# Mutational analysis of a minibinder against a DUF4375 domain-containing protein

The target was a DUF4375 domain-containing protein from Bacteroidota.

Target sequence: MDIIEHHWLRGDYRAESLSQIISGLENSINSLKLRTEANGWYDALWFLEDSEPIYGLAFIAFQNYINGTIKDFYETTDEKIRYYRLQPNLGNFQKSNIELIIGLANYIKHKEDEKLHNGTKVILECFGLNNFDEIDKSPIFKGLDLLNNEWNLFEVLKIVMEWRKLLFENYIEQFS

Starting binder sequence: MTKKRLFLFFKELQKVIKANDDTDLAKKIVDEKLEKFISDNAGDLSDEHKLILKDTKAVIDYAIKLKAQ

Modelled complex:
């Protein structure tokens, strides 16, 4: 088991670029936080408005990593919902952390489009994320609250990496 | 040598295990493919690449053991 754990860490060719992306996005968020501290006119609503797309890019990066990793092991994403559910349901909700991350990524990609996919609406509704009009109630921030109450993207990254470990273990056991 | 190439080689070895119910034969084929991969790429393998390959062999040997049970 220790050797398997080391391989999924050292052999994960997607991990470094994801970590660098998340670090860069956290640095951007911290720059905006410093602006709120330095300038009285730059208030919390302006911070939320400016940071929402930055957090949104993090969810897109997580989604690309998750779906790319499923394809790496299973050579298709046709059963991707099955693999999203390798982690248990989040709290008392009927869907996993990974399903929430996927829903948030799809939301940010398509929030400016005329129509969200039904699958995305189902995920968001499951987590009570129904307000698309008020920035302080955006699915992005409410979803962050559920994943990590300090909105720490490295804690979300940790959730994703723990999921990758489950995916790898599932893959190895299916070949035995 | 890219890490992706090493991952694809890991996948190749896993497919040998899946294709061969005879685990002694599977191990022989895996060992031959690993030896050939190292030989073919000897000038392009850093110490870090070699650590990944060592881990790959350990995981593959574990998978063969699971199949033999």
């Amino acid at each position: 088991m220790d050797i398997i754990e080391h391989h999924w860490l050292r052999g994960d060719y997607r991990a470094e670029s994801l970590s660098q992306i998340i670090s860069g996005l956290e640095n951007s968020i911290n720059s905006l936080k410093l602006r709120t501290e330095a300038n009285g006119w730059y208030d919390a609503l302006w911070f939320l408005e400016d940071s929402e797309p930055i957090y949104g890019l993090a969810f897109i990066a997580f989604q690309n990593y998750i779906n790319g990793t499923i394809k790496d092991f299973y050579e298709t994403t046709d059963e991707k919902i099955r693999y999203y559910r390798l982690q248990p349901n989040l709290g008392n909700f009927q869907k996993s952390n990974i399903e929430l991350i996927i829903g948030l990524a799809n939301y940010i990609k398509h929030k400016e489009d005329e129509k969200l996919h039904n699958g995305t609406k189902v995920i968001l509704e499951c987590f009570g994320l129904n307000n698309f009009d008020e920035i302080d109630k955006s699915p992005i921030f409410k979803g962050l609250d559920l994943l990590n109450n300090e909105w720490n993207l490295f804690e979300v990254l940790k959730i994703v990496m723990e999921w990758r470990k489950l995916l790898f273990e599932n893959y190895i056991e299916q070949f035995s | 040598m890219t890490k992706k190439r090493l991952f694809l080689f890991f996948k190749e070895l896993q497919k040998v295990i899946k294709a061969n119910d005879d685990t002694d034969l599977a191990k022989k084929i895996v060992d031959e493919k690993l030896e050939k991969f190292i030989s073919d790429n000897a000038g392009d393998l850093s110490d870090e690449h070699k650590l990944i390959l060592k881990d790959t062999k350990a995981v593959i040997d574990y998978a063969i053991k699971l199949k033999a049970q």

All structures and binding outcomes below were predicted in silico rather than measured.

## 1. F7M and I17V

The model predicted that F7M and I17V, both in binder helix 1, greatly weakened the interface, so the starting sequence remained the working design. Methionine kept the phenylalanine's contacts with target Y13, D72 and F73, and valine newly reached target F175. However, binder K11 lost its hydrogen bond to the target's F73 backbone, and binder F10 and L66 parted from target I172 and S176, respectively. A flexible chain may have seated the helix less well than an aromatic ring.

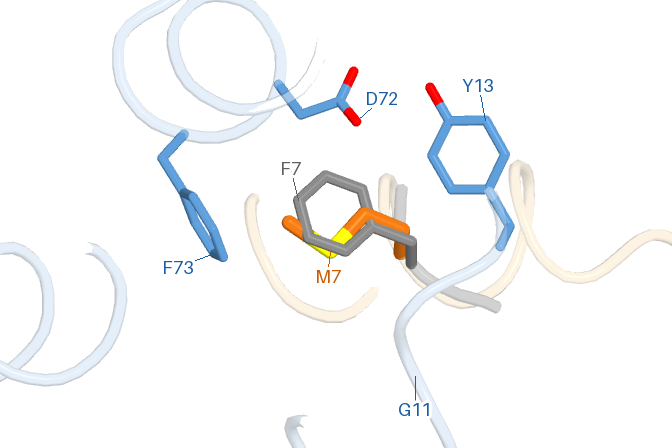
F7M, with the old side chain in gray, the new one in orange, and target G11, Y13, D72 and F73 in blue. Throughout, dashed lines are the polar contacts of just the one model drawn; some don't hold up in repeat predictions, and the text doesn't count them.

## 2. K18I and D55Q

Were K18I and D55Q introduced, recognition of the target was expected to deteriorate sharply. Binder K18 had rested against target F175, while D55, in binder helix 3, had formed a salt bridge with target R10. The variant could not be placed reliably, so the cost of neutralizing that acid could only be inferred.

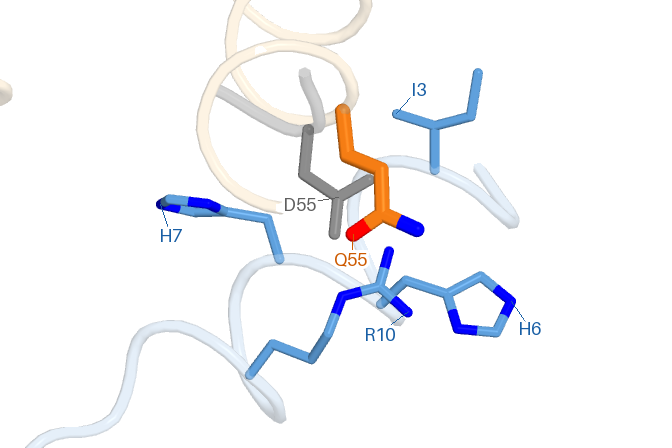
D55Q, overlaid on the working design's pose, beside target H7 and R10.

## 3. K3V and K67Q

With K3V and K67Q in place, predicted engagement was far worse than for the working design. Binder K3 had lain against target Y13, and binder K67 had only grazed target F175 and S176. Both mutations removed positive charge, but without a dependable complex the cause stayed unclear.

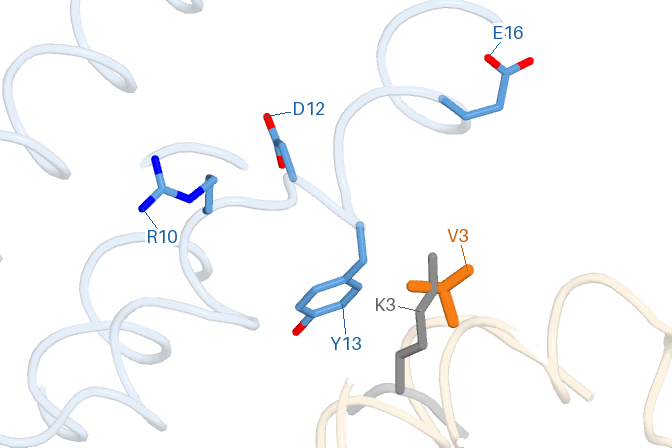
K3V near target R10, D12, Y13 and E16.

## 4. K11M and Q14W

The K11M and Q14W variant was predicted to engage the target far less strongly than the working design did, and its placement was uncertain. Binder K11 had paired with target E75 and hydrogen-bonded to the backbone of target D72 and F73, which a methionine side chain cannot do. Tryptophan also added bulk where glutamine had lightly brushed target Y171, I172 and F175.

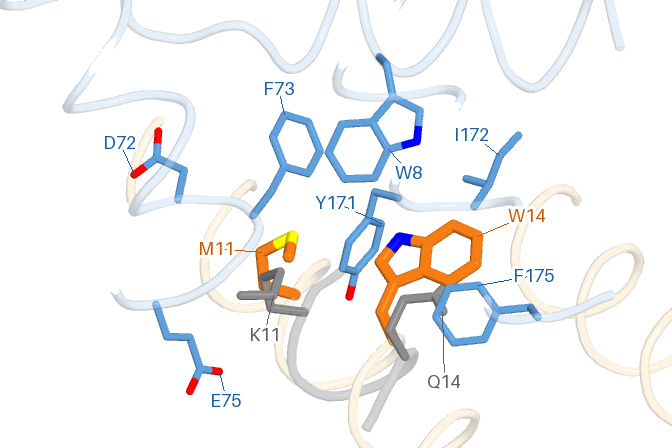
K11M and Q14W among target D72, F73, E75, Y171 and F175.

## 5. L51V and K67Q

Modelling indicated that L51V and K67Q, both in binder helix 3, severely weakened the interface. The leucine had made only marginal contact with target R10, as had the lysine with the target's C-terminus. These slight contacts did not explain why no credible binding mode remained.

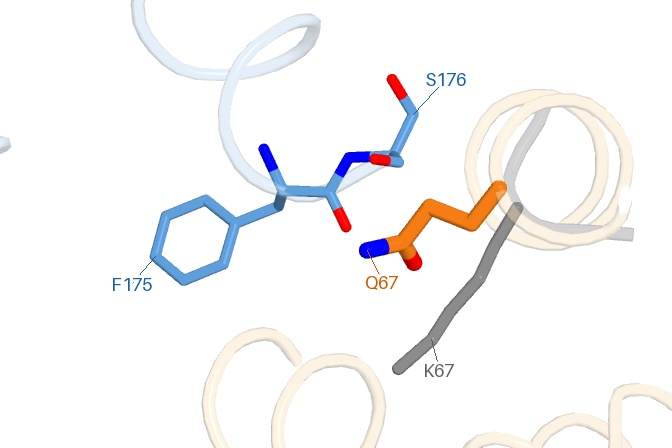
K67Q, overlaid on the working design's pose, beside target F175 and S176.

## 6. K4I and F10D

If K4I and F10D were made, recognition was predicted to fall steeply. Binder K4 had contacted target Y13, and binder F10 had nestled among target H7, F168, Y171 and I172. Burying a carboxylate in that largely nonpolar patch would probably be costly, although no reliable structure emerged to show it.

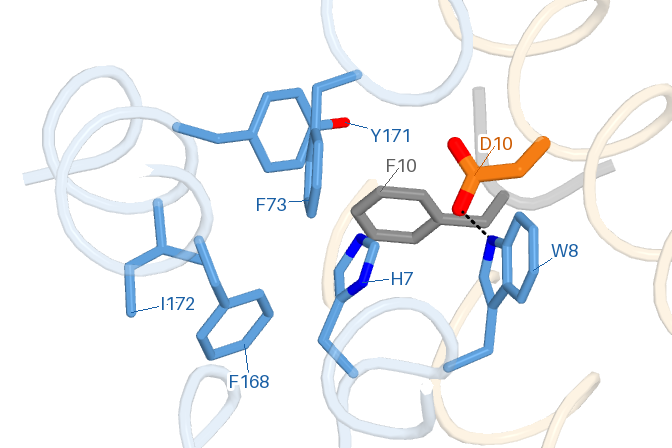
F10D facing target H7, F168, Y171 and I172.

## 7. F7N and K18R

Carrying F7N and K18R, the binder was computed to engage the target much more poorly than the working design. Its position on the target was unresolved. Arginine preserved a long, positive side chain where lysine had met target F175, so the likelier cause was the small, polar asparagine replacing a ring that had lain against target Y13 and F73.

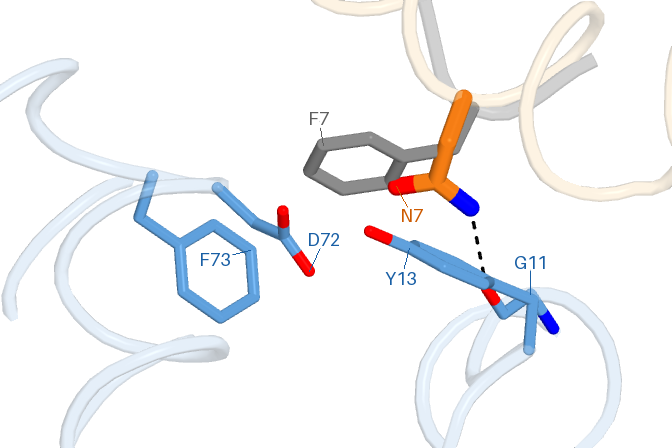
F7N beside target Y13, D72 and F73.

## 8. K3I and D55P

The K3I and D55P variant had far weaker predicted binding than the working design, with no trustworthy arrangement of the chains. Isoleucine replaced the lysine next to target Y13. Proline removed the charge partner of target R10 and, lacking a backbone amide hydrogen, may also have distorted binder helix 3.

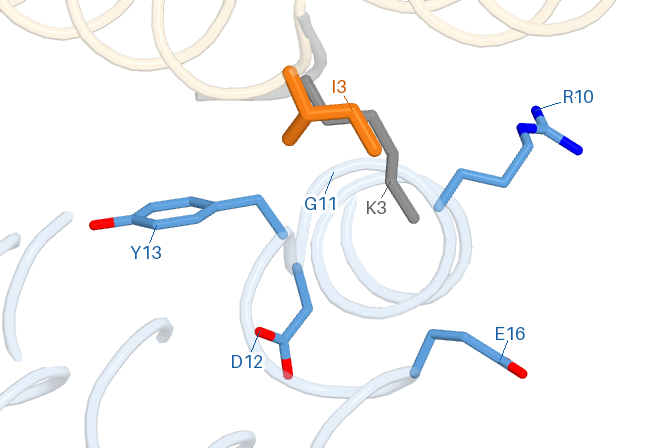
K3I, overlaid on the working design's pose, near target D12, Y13 and E16.

## 9. K11L and Q14E

According to the model, K11L and Q14E greatly weakened the interface. No convincing complex formed, but leucine could not have reproduced the lysine's salt bridge to target E75. Glutamate also introduced a possibly unwelcome charge at a position facing the hydrophobic target residues Y171, I172 and F175.

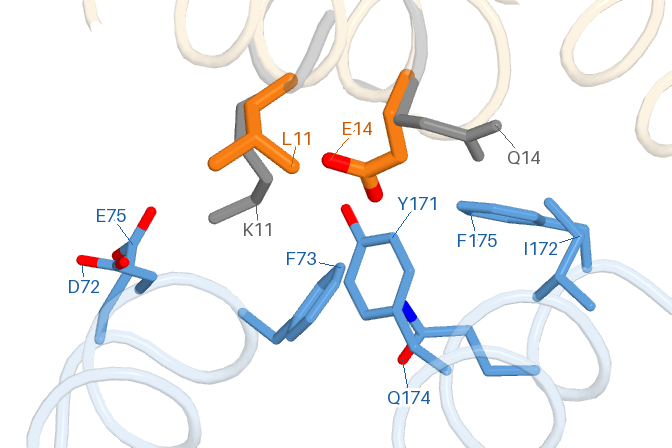
K11L and Q14E among target F73, E75, Y171, I172 and F175.

## 10. K18Y and I52W

Were K18Y and I52W made, recognition was expected to deteriorate, and the starting sequence again stayed the working design. Tyrosine retained the lysine's contact with target F175, while tryptophan, in binder helix 3, kept the isoleucine's contact with target R10 and added target G11. Both rings were accommodated, and the contacts did not account for the decline.

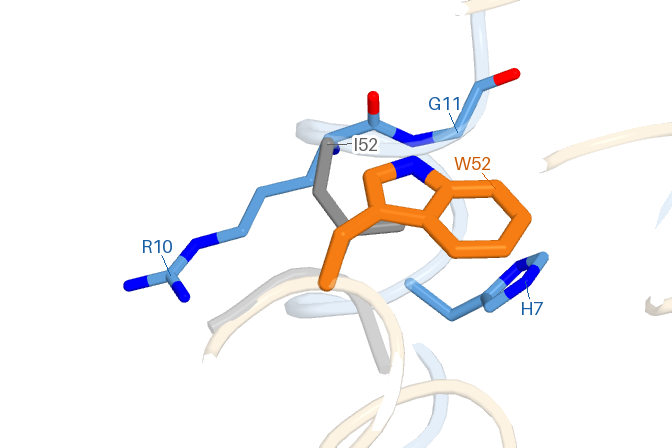
I52W beside target H7, R10 and G11.

## 11. Q14M and Y62K

With Q14M and Y62K in place, predicted engagement was far better, and both mutations entered the working design. In binder helix 1, methionine settled against target Y171 and F175, which glutamine had only skimmed. In helix 3, lysine kept the tyrosine's contact with target I4 but gave up target M1 and I172, and binder F10 also lost target I172. A flexible, nonpolar chain against aromatic rings plausibly explained the gain, though neither mutation was tested alone.

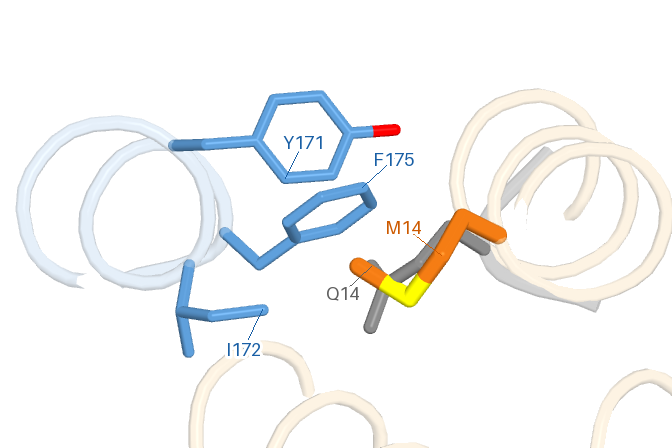
Q14M facing target Y171, I172 and F175.

## 12. M14W and D55T

The M14W and D55T variant was computed to engage the target far less strongly than the new working design. Tryptophan spread further over the target's C-terminal region and hydrogen-bonded to its Y171, while threonine hydrogen-bonded to target H7. Yet the salt bridge to target R10 disappeared, and binder F10, K11 and V59 lost their packing against target F168, Y171 and I172, respectively. These losses apparently outweighed the new bonds.

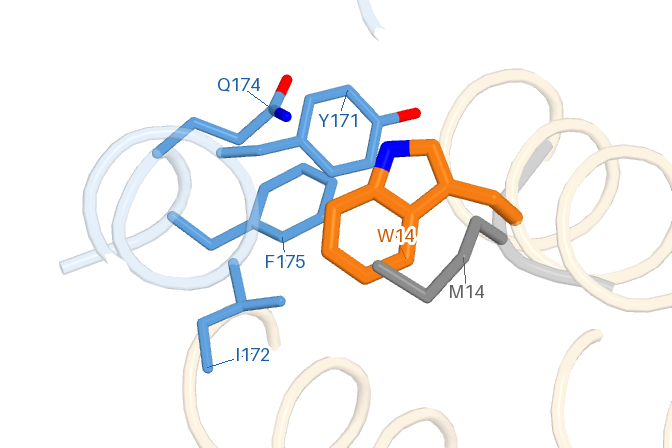
M14W beside target Y171, I172, Q174 and F175.

## 13. K3V and I17F

The model indicated that K3V and I17F left the interface much weaker. Valine stayed against target Y13 and reached target G11, phenylalanine met target F175 as isoleucine had, and binder F10 regained target I172. The contacts therefore offered no explanation.

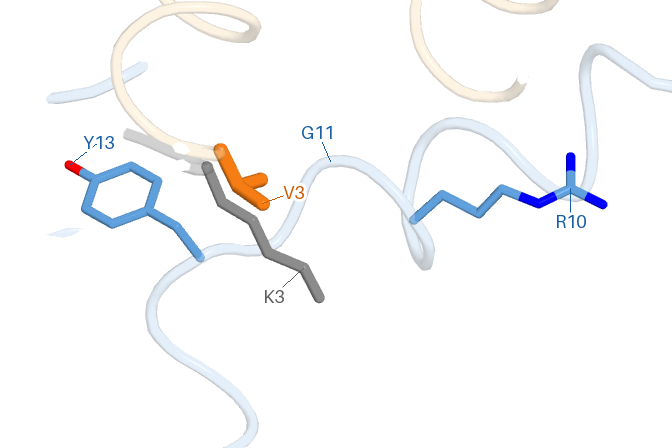
K3V near target R10, G11 and Y13.

## 14. D55Y and K67V

If D55Y and K67V were introduced, recognition was predicted to worsen greatly. In the working design, D55 lay against target H6 and H7 and paired with target R10, while binder K67 shared a main-chain hydrogen bond with target F175. The variant's docking was uncertain, but exchanging the acid for a bulky, neutral ring would have removed the charge pairing.

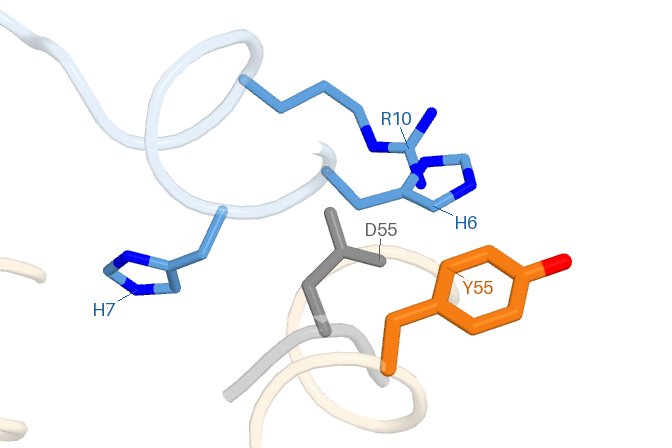
D55Y, overlaid on the working design's pose, beside target H6, H7 and R10.

## 15. F7A and D55N

With F7A and D55N present, modelled engagement was far worse than for the working design. Alanine still touched target Y13 but no longer D72 or F73, and binder K11 lost its hold on target F73 and Y171. Asparagine, though similar in size to aspartate, contacted only target I3. This suggested that bulk mattered at binder position 7 and charge at 55, without separating their effects.

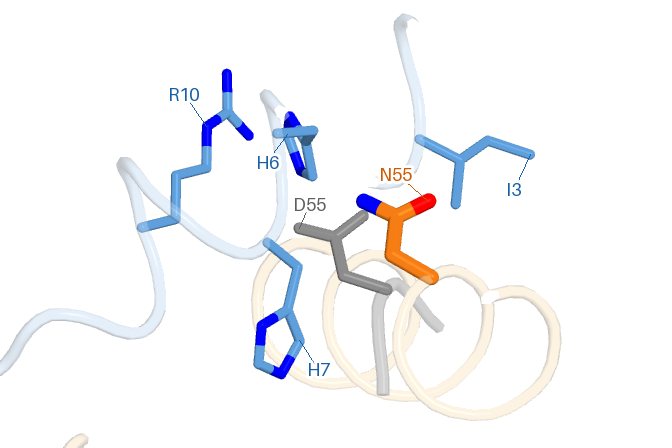
D55N among target I3, H6, H7 and R10.

## 16. K11Y and A63L

The K11Y and A63L variant was expected to bind far less strongly than the working design. Tyrosine kept a hydrogen bond to the target's F73 backbone and touched target E75, but could not form a salt bridge. Leucine, like the alanine before it, scarcely reached the target. The missing charge may have been responsible, along with lost packing at binder F10, L51 and D55.

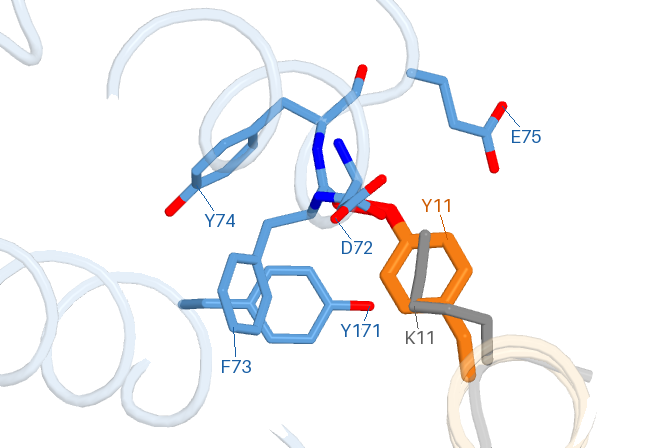
K11Y beside target D72, F73, E75 and Y171.

## 17. K11R and D55E

The model predicted that K11R and D55E strengthened the interface, and both were carried into the working design. Arginine preserved the salt bridge to target E75 and the hydrogen bond to the target's D72 backbone, while relinquishing target F73 and Y171. Glutamate kept the salt bridge to target R10, hydrogen-bonded to target H7 and reached target I3. Binder K54 and L66 also gained contacts with target I3 and E173, respectively. Together, the longer side chains may have offered the same charges at more favorable distances.

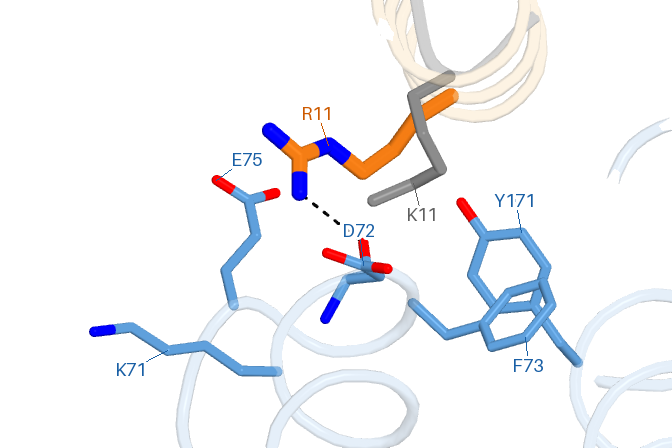
K11R near target D72, F73, E75 and Y171.

## 18. M14L and K62V

Were M14L and K62V made, recognition was expected to decline sharply, so neither was kept. Leucine touched target Y171, I172 and F175, just as methionine did in the working design, whereas valine met target M1 instead of I4. Binder F10, K54 and A58 lost contact with target Y171, I3 and I4, respectively. The shorter, branched side chains may have altered how both helices sat.

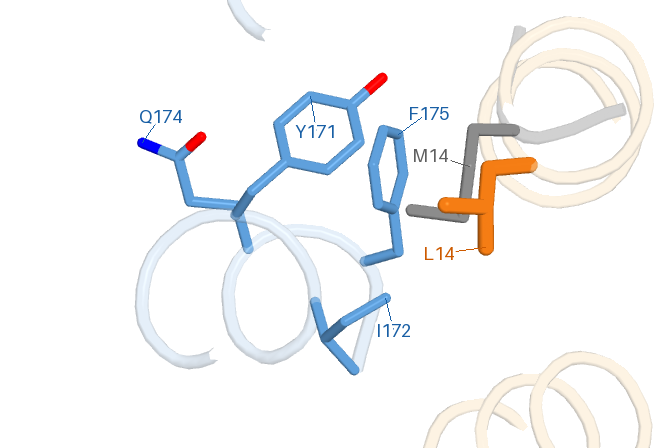
M14L facing target Y171, I172, Q174 and F175.

## What the predictions favored

The best design carried K11R, Q14M, D55E and Y62K. Its interface was modelled with confidence, and its predicted binding far exceeded that of the starting design.

Final binder sequence: MTKKRLFLFFRELMKVIKANDDTDLAKKIVDEKLEKFISDNAGDLSDEHKLILKETKAVIDKAIKLKAQ

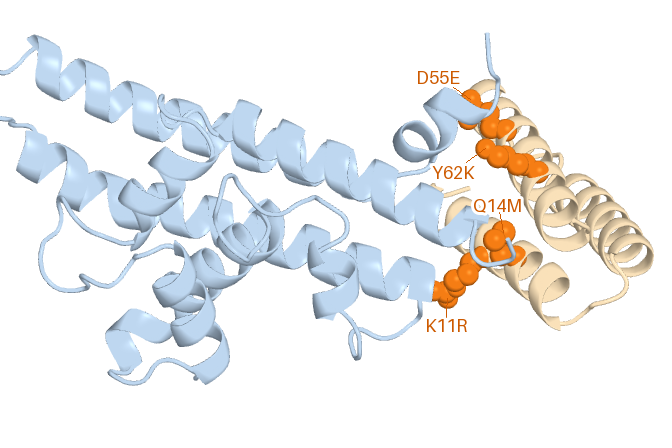
The final complex, with the target in pale blue, the binder in pale orange and the mutated side chains as orange spheres.

Because mutations always came in pairs, preferences at single positions remained inferences. The predictions favored a positive side chain at binder position 11, opposite target E75, and an acid at binder position 55, opposite target R10, with arginine and glutamate the best combination tried. They also favored phenylalanine at binder position 7, against target Y13 and F73, and at 10, against target F168 and Y171. Flexible methionine at binder position 14 suited the target's Y171, I172 and F175 patch when accompanied by lysine at binder position 62. Binder V59, never mutated, supplied further hydrophobic packing.

The predictions disfavored variants that neutralized binder position 11 or 55, removed the ring at 7 or 10, or replaced the lysines at 3, 4, 18 or 67. New aromatic bulk did not rescue any variant, even when it added contacts.